We began with a nanobody (VHH) set against Mini-ribonuclease 3 from an unclassified Lachnospiraceae bacterium, possibly just one domain of that protein. Every structure and binding effect here came from prediction, so each is presumably a reasonable guess, and none was measured.

The target: MEESRLRTYSPQTLAFLGDAVYSMHIRDYVVRTANCAAHKLHSKTIRYVSAKAQAQAIDAMREQLTEEEEDIFRRGMNTKTANSAKNASLEDYHKATGFEALVGWLHLKGEDERIVELVEKAIEINGKI

The starting nanobody: QVQLVESGGGLVQAGGSLRLACIASGRIPSTMKMAWFRQAPGKEREFVAAIGLLLGVTYYGESVKGRFTISRDNAKNTVYLQMNRLKPEDTAVYFCAALNKFLRKVSRPENMEFWGQGTQVTVSS

Residues are numbered sequentially along each chain, without an antibody scheme. The nanobody sat mainly on the target's glutamate-rich helix running from Glu113 to Glu124. In CDR1, Thr31 lay against the target's Glu120 and Glu124, and Lys33 formed a salt bridge with Glu120. From CDR2, Leu54, Leu55, Val57 and Tyr59 together covered the target's Tyr29, Glu113, Val116, Glu120 and Ile123. In CDR3, Phe102 and Leu103 reached across to the target's Gln64 and its surroundings, while the backbones of Leu103 and Val106 hydrogen-bonded to Glu117 and Glu113, respectively.

Each variant was built on, and compared with, the best design so far, which we will call the parent. Mutations always refer to the nanobody.

## Variant 1: R104S

R104S shortened a CDR3 arginine that only grazed the target's Glu113 and Glu117. The variant underperformed in silico. It could not be placed reliably on the target, and the faint original contacts did little to explain the loss. We kept the parent.

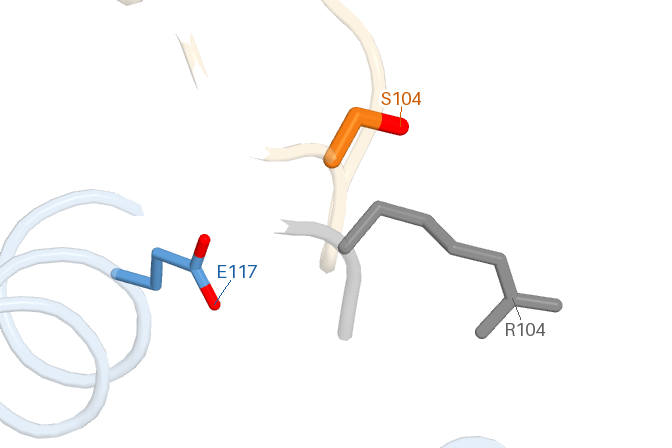
R104S near the target's Glu117, with the old side chain in gray, the new one in orange and the target in blue. Dashes in these pictures mark polar contacts in a single prediction; a bond that most other predictions lack is treated as absent in the text.

## Variant 2: L55K, F102Q, L103Y

L55K replaced a leucine resting on the target's Tyr29 and Glu120. F102Q removed a ring nestled among Met61, Gln64, Arg114, Glu117, Leu118 and Lys121, and L103Y enlarged its neighbor at Gln64 and Arg114. This combination was predicted to bind more weakly. Its position was uncertain, but trading greasy side chains for more polar ones may have cost packing.

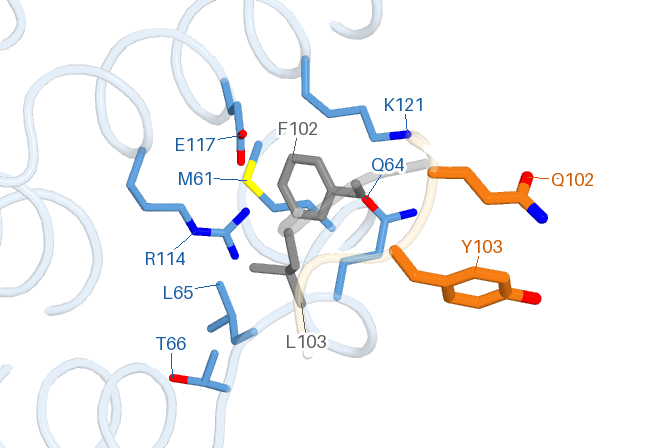
F102Q and L103Y near the target's Met61, Gln64, Arg114, Glu117 and Lys121.

## Variant 3: L54V, Y59H, L103I

Here L54V trimmed a leucine touching the target's Glu120 and Ile123, Y59H changed the ring against Glu113, and L103I reshaped the residue at Gln64 and Arg114. Mild as these mutations looked, the variant underperformed in silico. No dependable placement emerged. Valine and isoleucine branch closer to the backbone than leucine does, so shape may have mattered.

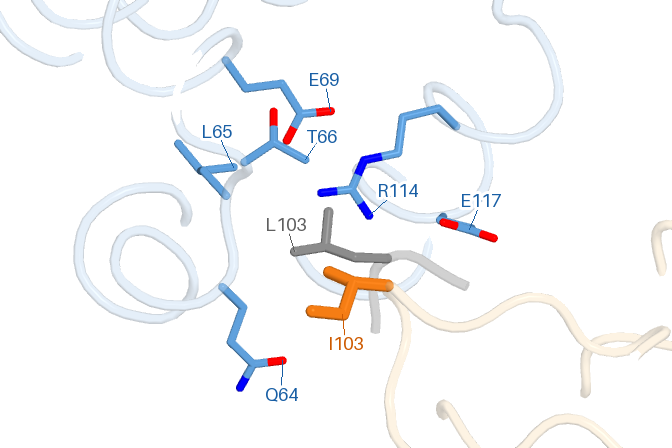
L103I beside the target's Gln64, Arg114 and Glu117.

## Variant 4: L54N, F102N, K105S

L54N and F102N put asparagines in place of the leucine at the target's Ile123 and the ring at Met61 and Leu118. K105S shortened a lysine that brushed Glu111 and Glu113. Predicted binding was weaker, and the arrangement was unresolved. Small polar groups would plausibly cover those hydrophobic spots poorly.

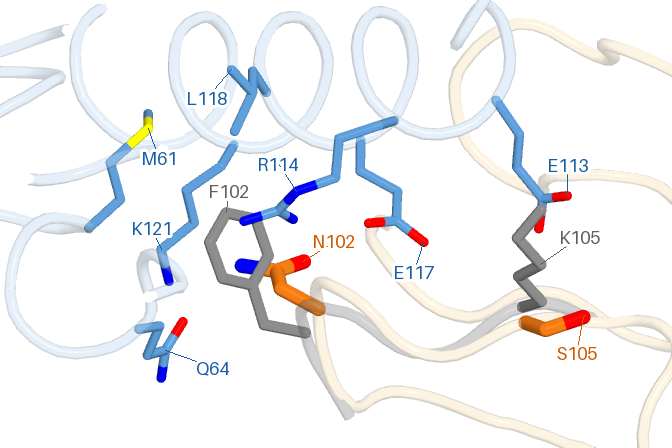
F102N and K105S, laid onto the parent's pose, near the target's Met61, Glu113, Leu118 and Lys121.

## Variant 5: N100S

N100S altered a CDR3 asparagine with no steady hold on the target. The variant performed about the same in silico. That fitted a position outside the interface, although the new complex was not modelled with confidence. The starting design remained the parent.

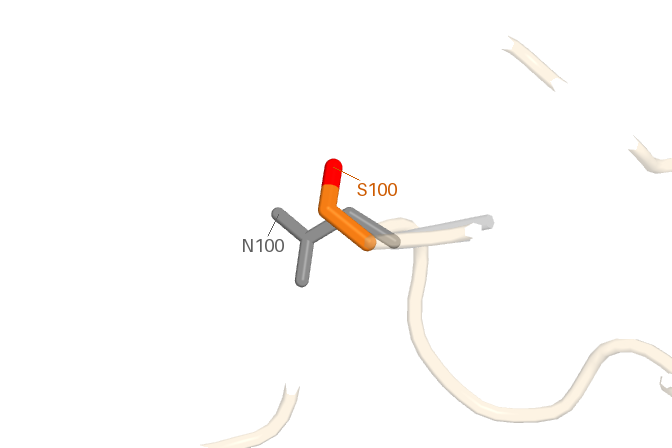
N100S, with no target residue close enough to be drawn.

## Variant 6: T31D, L55M, Y59N

T31D introduced a negative charge where threonine met the target's Glu120 and Glu124. L55M changed the leucine at Tyr29 and Glu120, and Y59N removed the ring at Glu113. Together they were predicted to weaken binding. Repulsion between aspartate and the glutamates was one possibility, but without a trustworthy structure we could not single it out.

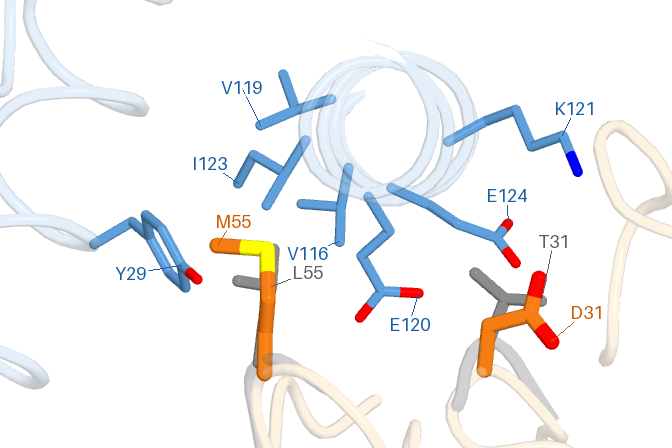
L55M and T31D near the target's Tyr29, Glu120 and Glu124.

## Variant 7: V106R

V106R placed an arginine at the position whose backbone hydrogen-bonded to the target's Glu113. This variant underperformed in silico and had no well-defined placement. A positive charge near a glutamate was evidently not enough. Perhaps the long side chain disturbed the loop that presented that backbone.

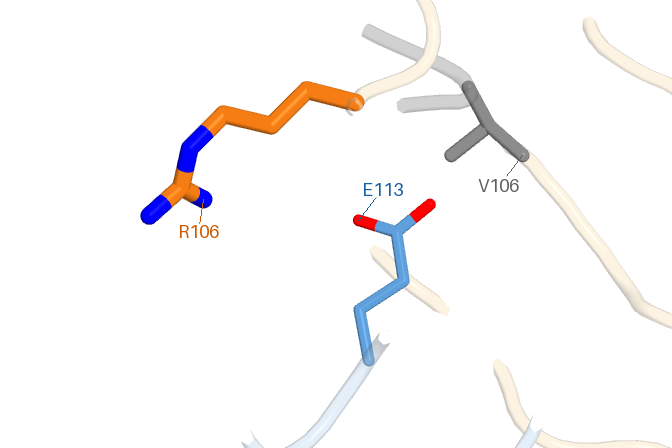
V106R, laid onto the parent's pose, beside the target's Glu113.

## Variant 8: F102L, L103G, K105Y

F102L shrank the ring by the target's Met61 and Leu118, L103G deleted the side chain at Gln64 and Arg114, and K105Y replaced the lysine skimming Glu111 and Glu113. The result was weaker predicted binding. The new contacts could not be established, though glycine might both leave a gap and loosen the loop.

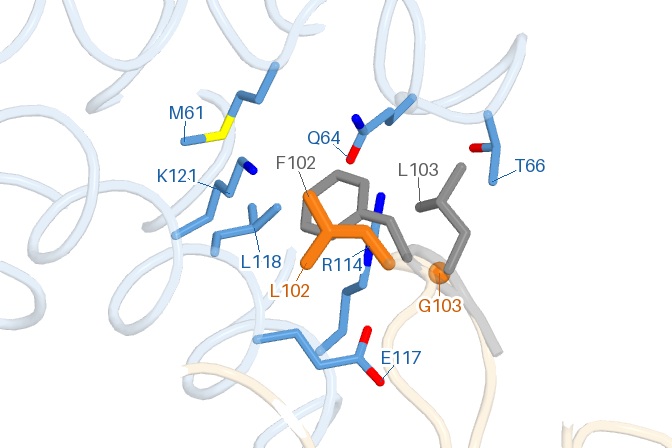
F102L and L103G near the target's Met61, Gln64, Arg114 and Leu118.

## Variant 9: G52R

G52R added a long, positive side chain to CDR2, where glycine had hardly reached the target's Glu120. The variant outperformed the parent in silico. Arg52 lay along Val116 and Glu120 and formed salt bridges with Glu117 and Glu120. It probably helped by filling empty space while complementing the helix's negative charge. Since the mutation came alone, the credit was clear, and this became the parent.

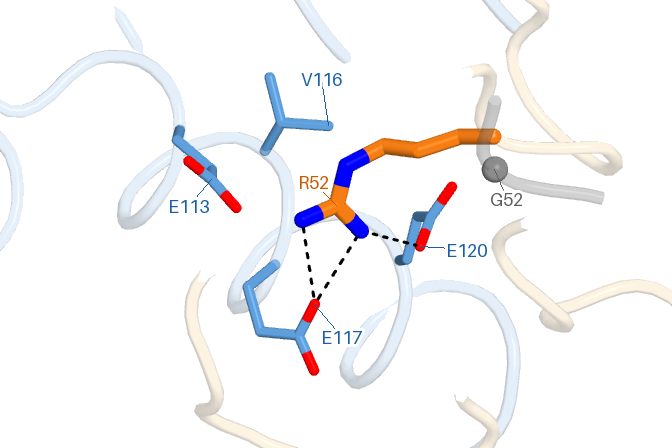
G52R among the target's Glu113, Val116, Glu117 and Glu120.

## Variant 10: L55Y, F102L, L103F

L55Y brought a ring to the contact with the target's Tyr29 and Glu120. F102L shrank the residue at Met61 and Leu118, while L103F enlarged the one at Gln64, Arg114 and Glu117. The variant was predicted to bind far more weakly. Its placement was unreliable, so crowding by the new rings remained only a guess.

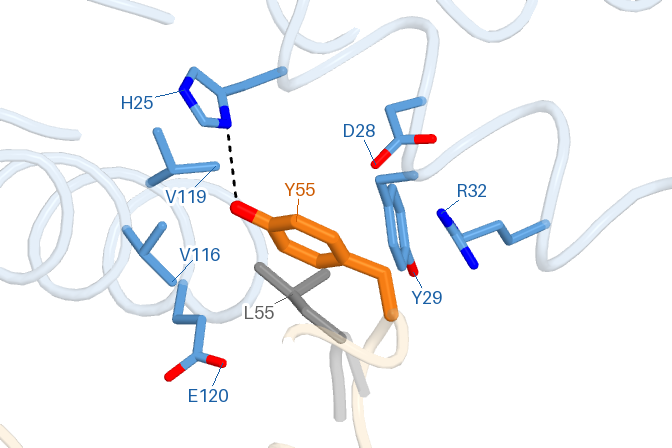
L55Y near the target's Tyr29, Arg32, Val116 and Glu120.

## Variant 11: K101F

K101F swapped a CDR3 lysine with no persistent target contact for an aromatic ring. It underperformed in silico by a wide margin, with no convincing complex. Contacts did not explain this. The lysine may have supported the loop's shape or contributed useful charge from a distance.

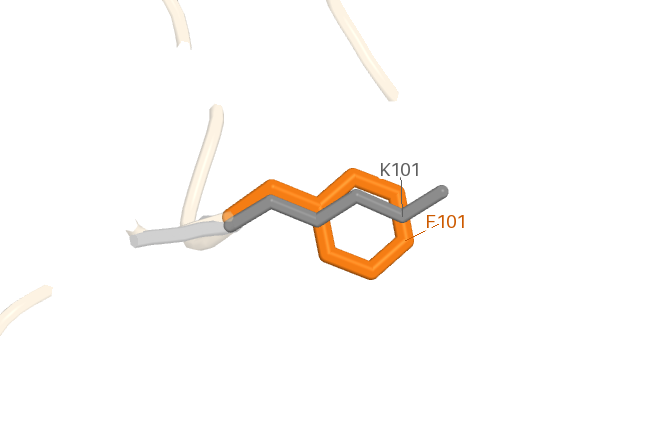
K101F, with no target residue near enough to appear.

## Variant 12: T31S, F102L, R104L

T31S trimmed a threonine that now only brushed the target's Glu120 and Glu124. F102L replaced the ring among Met61, Gln64, Glu117, Leu118 and Lys121, and R104L removed an arginine grazing Glu113. This variant was predicted to bind far more tightly and became the parent.

The interface had rearranged. Leu102 now lay against the target's Glu120, Lys121 and Glu124, while Leu103 gained Met61 and Lys121, taking over ground the phenylalanine had held. Lys33 also settled against Glu120, whereas Ser31 and Leu104 made only slight contact. A better-seated CDR3 was a plausible reason, though no mutation could claim the gain alone. Notably, the earlier variants carrying F102L had also replaced Leu103.

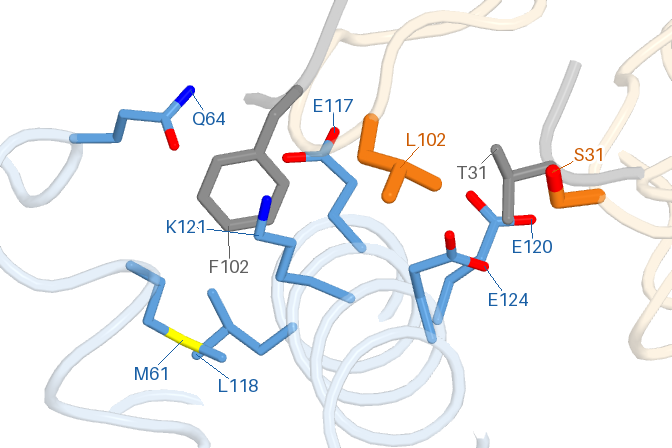
F102L and T31S near the target's Met61, Glu120, Lys121 and Glu124.

## Variant 13: V57I

V57I slightly extended a CDR2 valine that just reached the target's Val116. Predicted binding was essentially unchanged. Ile57 met Val116 more fully and Arg52 gained packing against Glu120, but Lys33 and Leu102 lost theirs. These shifts may have cancelled out, and the mutation was not kept.

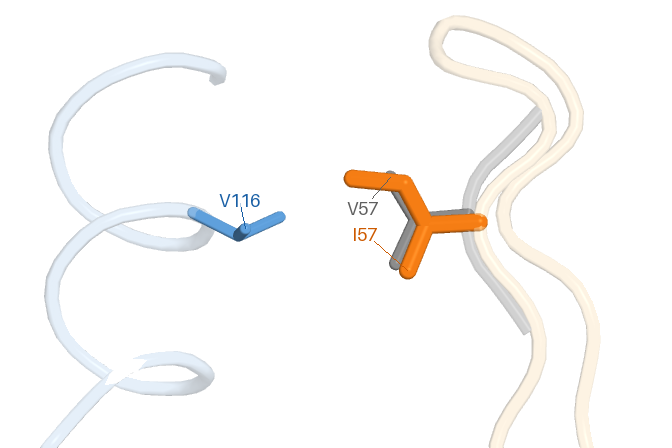
V57I beside the target's Val116.

## Variant 14: L54N, Y59E, L103E

L54N changed a leucine now resting on the target's Tyr29 and Ile123, and Y59E replaced the ring at Glu113. L103E put a charge among Met61, Gln64, Glu117, Leu118 and Lys121. The variant greatly underperformed in silico. No reliable structure resulted, but it probably gave up hydrophobic contact while bringing acids toward an already acidic helix.

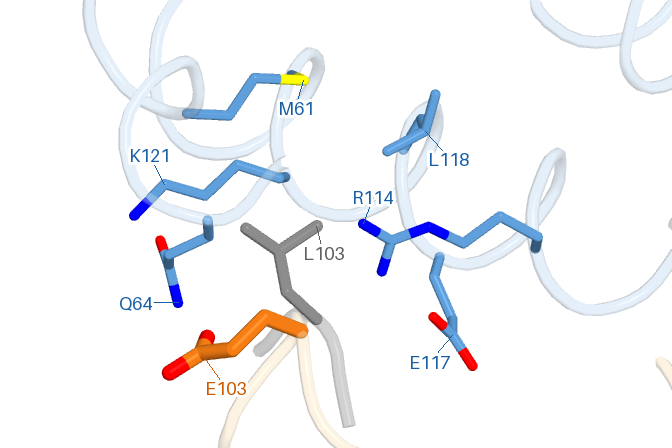
L103E, laid onto the parent's pose, among the target's Met61, Gln64, Glu117, Leu118 and Lys121.

## Variant 15: N100S

N100S returned on the current parent, where Asn100 still lacked a steady target contact. Performance in silico was again about level. Serine made no lasting contact either, suggesting that either small polar residue would do. The parent stayed as it was.

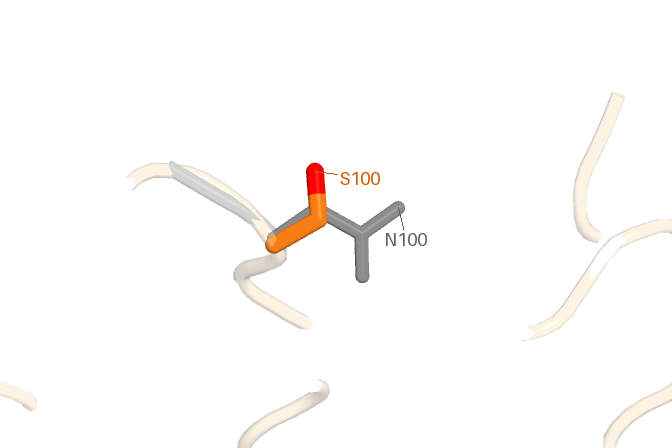
N100S, with no target residue within drawing range.

## Variant 16: N100Q, L103F, K105P

N100Q lengthened that same asparagine, L103F enlarged the leucine by the target's Met61 and Leu118, and K105P replaced a lysine now lying against Glu113. Binding was predicted to be much weaker. Gln100 stayed clear of the target, Phe103 lost Met61 and picked up Arg114, and Pro105 merely skimmed Glu113 and Glu117. A poorly fitting ring, a lost charge or proline's backbone constraint could each have contributed.

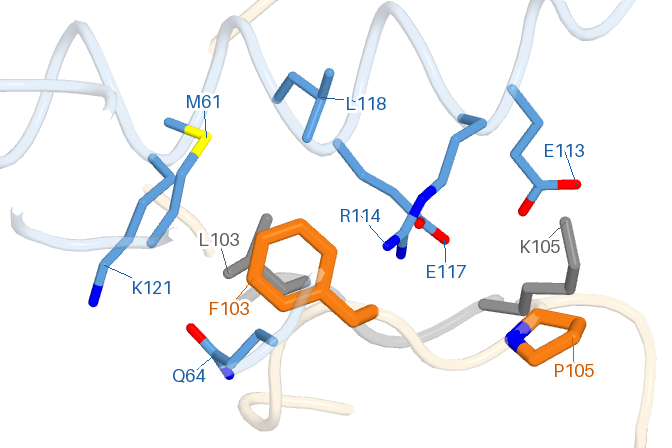
L103F and K105P near the target's Met61, Glu113, Arg114 and Leu118.

## Variant 17: Y59N, L102Y, L104Q

Y59N removed the ring against the target's Glu113, L102Y enlarged the residue on Glu120, Lys121 and Glu124, and L104Q made the leucine grazing Glu117 polar. The variant outperformed the parent in silico and replaced it.

Tyr102 kept the leucine's partners, while Asn59 and Gln104 touched the target only lightly. Arg52 gained packing against Glu120 as Lys33 lost it, and Leu55 reached Val119. The broader ring might have covered the helix better, but this variant alone could not separate the mutations.

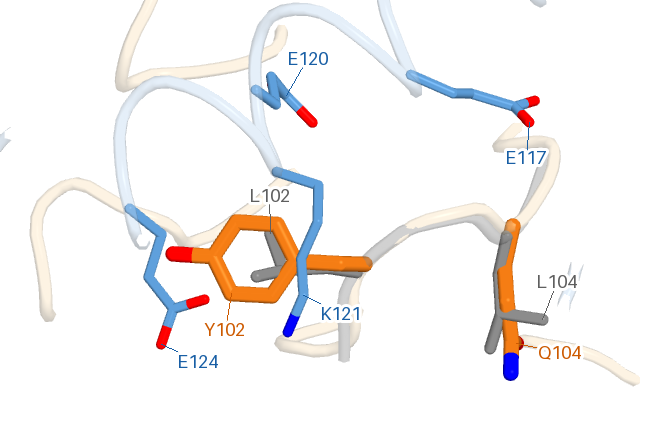
L102Y and L104Q near the target's Glu117, Glu120, Lys121 and Glu124.

## Variant 18: Y102L

Y102L restored leucine where tyrosine lay on the target's Glu120, Lys121 and Glu124. The variant was predicted to bind more weakly. Leucine touched the same residues, so the partners alone did not explain it. The comparison did isolate a preference for tyrosine, perhaps because a flat ring with a polar tip suits these long, charged side chains.

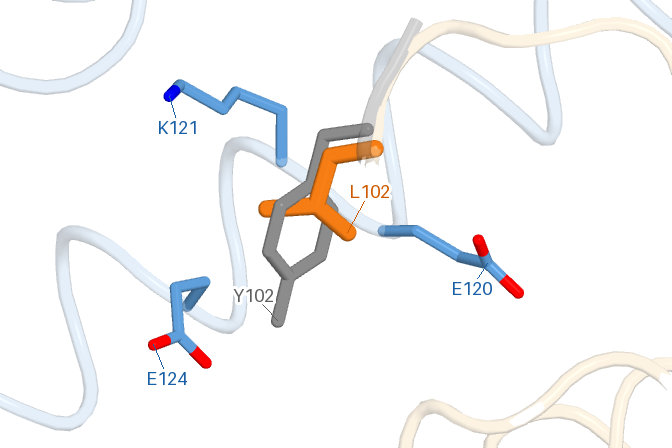
Y102L against the target's Glu120, Lys121 and Glu124.

## The resulting design

The best design was variant 17, which differed from the start by T31S, G52R, Y59N, F102Y and R104Q. It was predicted to bind far more tightly than the starting nanobody, with a confidently modelled interface.

Its sequence: QVQLVESGGGLVQAGGSLRLACIASGRIPSSMKMAWFRQAPGKEREFVAAIRLLLGVTNYGESVKGRFTISRDNAKNTVYLQMNRLKPEDTAVYFCAALNKYLQKVSRPENMEFWGQGTQVTVSS

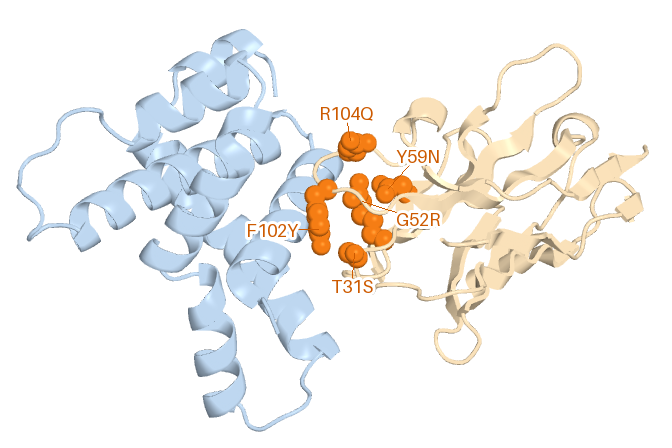
The whole final complex, with the target in pale blue, the nanobody in pale orange and side chains that differ from the start as orange spheres.

So what did this target want? The predictions favored positive side chains placed to reach its acidic helix. The nanobody's Arg52 formed salt bridges with the target's Glu113, Glu117 and Glu120, and Lys33 paired with Glu120. Around them, the models favored aliphatic packing: Leu54 and Leu55 over the target's Tyr29, Val119 and Ile123, valine or isoleucine at position 57 on Val116, and Leu103 at Met61 and Leu118. At position 102, tyrosine was preferred to leucine across Glu120, Lys121 and Glu124, and the Val106 backbone held Glu113.

The predictions disfavored every variant that replaced Leu54, Leu55 or Leu103, and every one that added an acid, although those mutations always came with others. Individually, they argued against arginine at position 106, serine at 104 and phenylalanine at 101, a reminder that CDR3 side chains could matter even with little direct contact.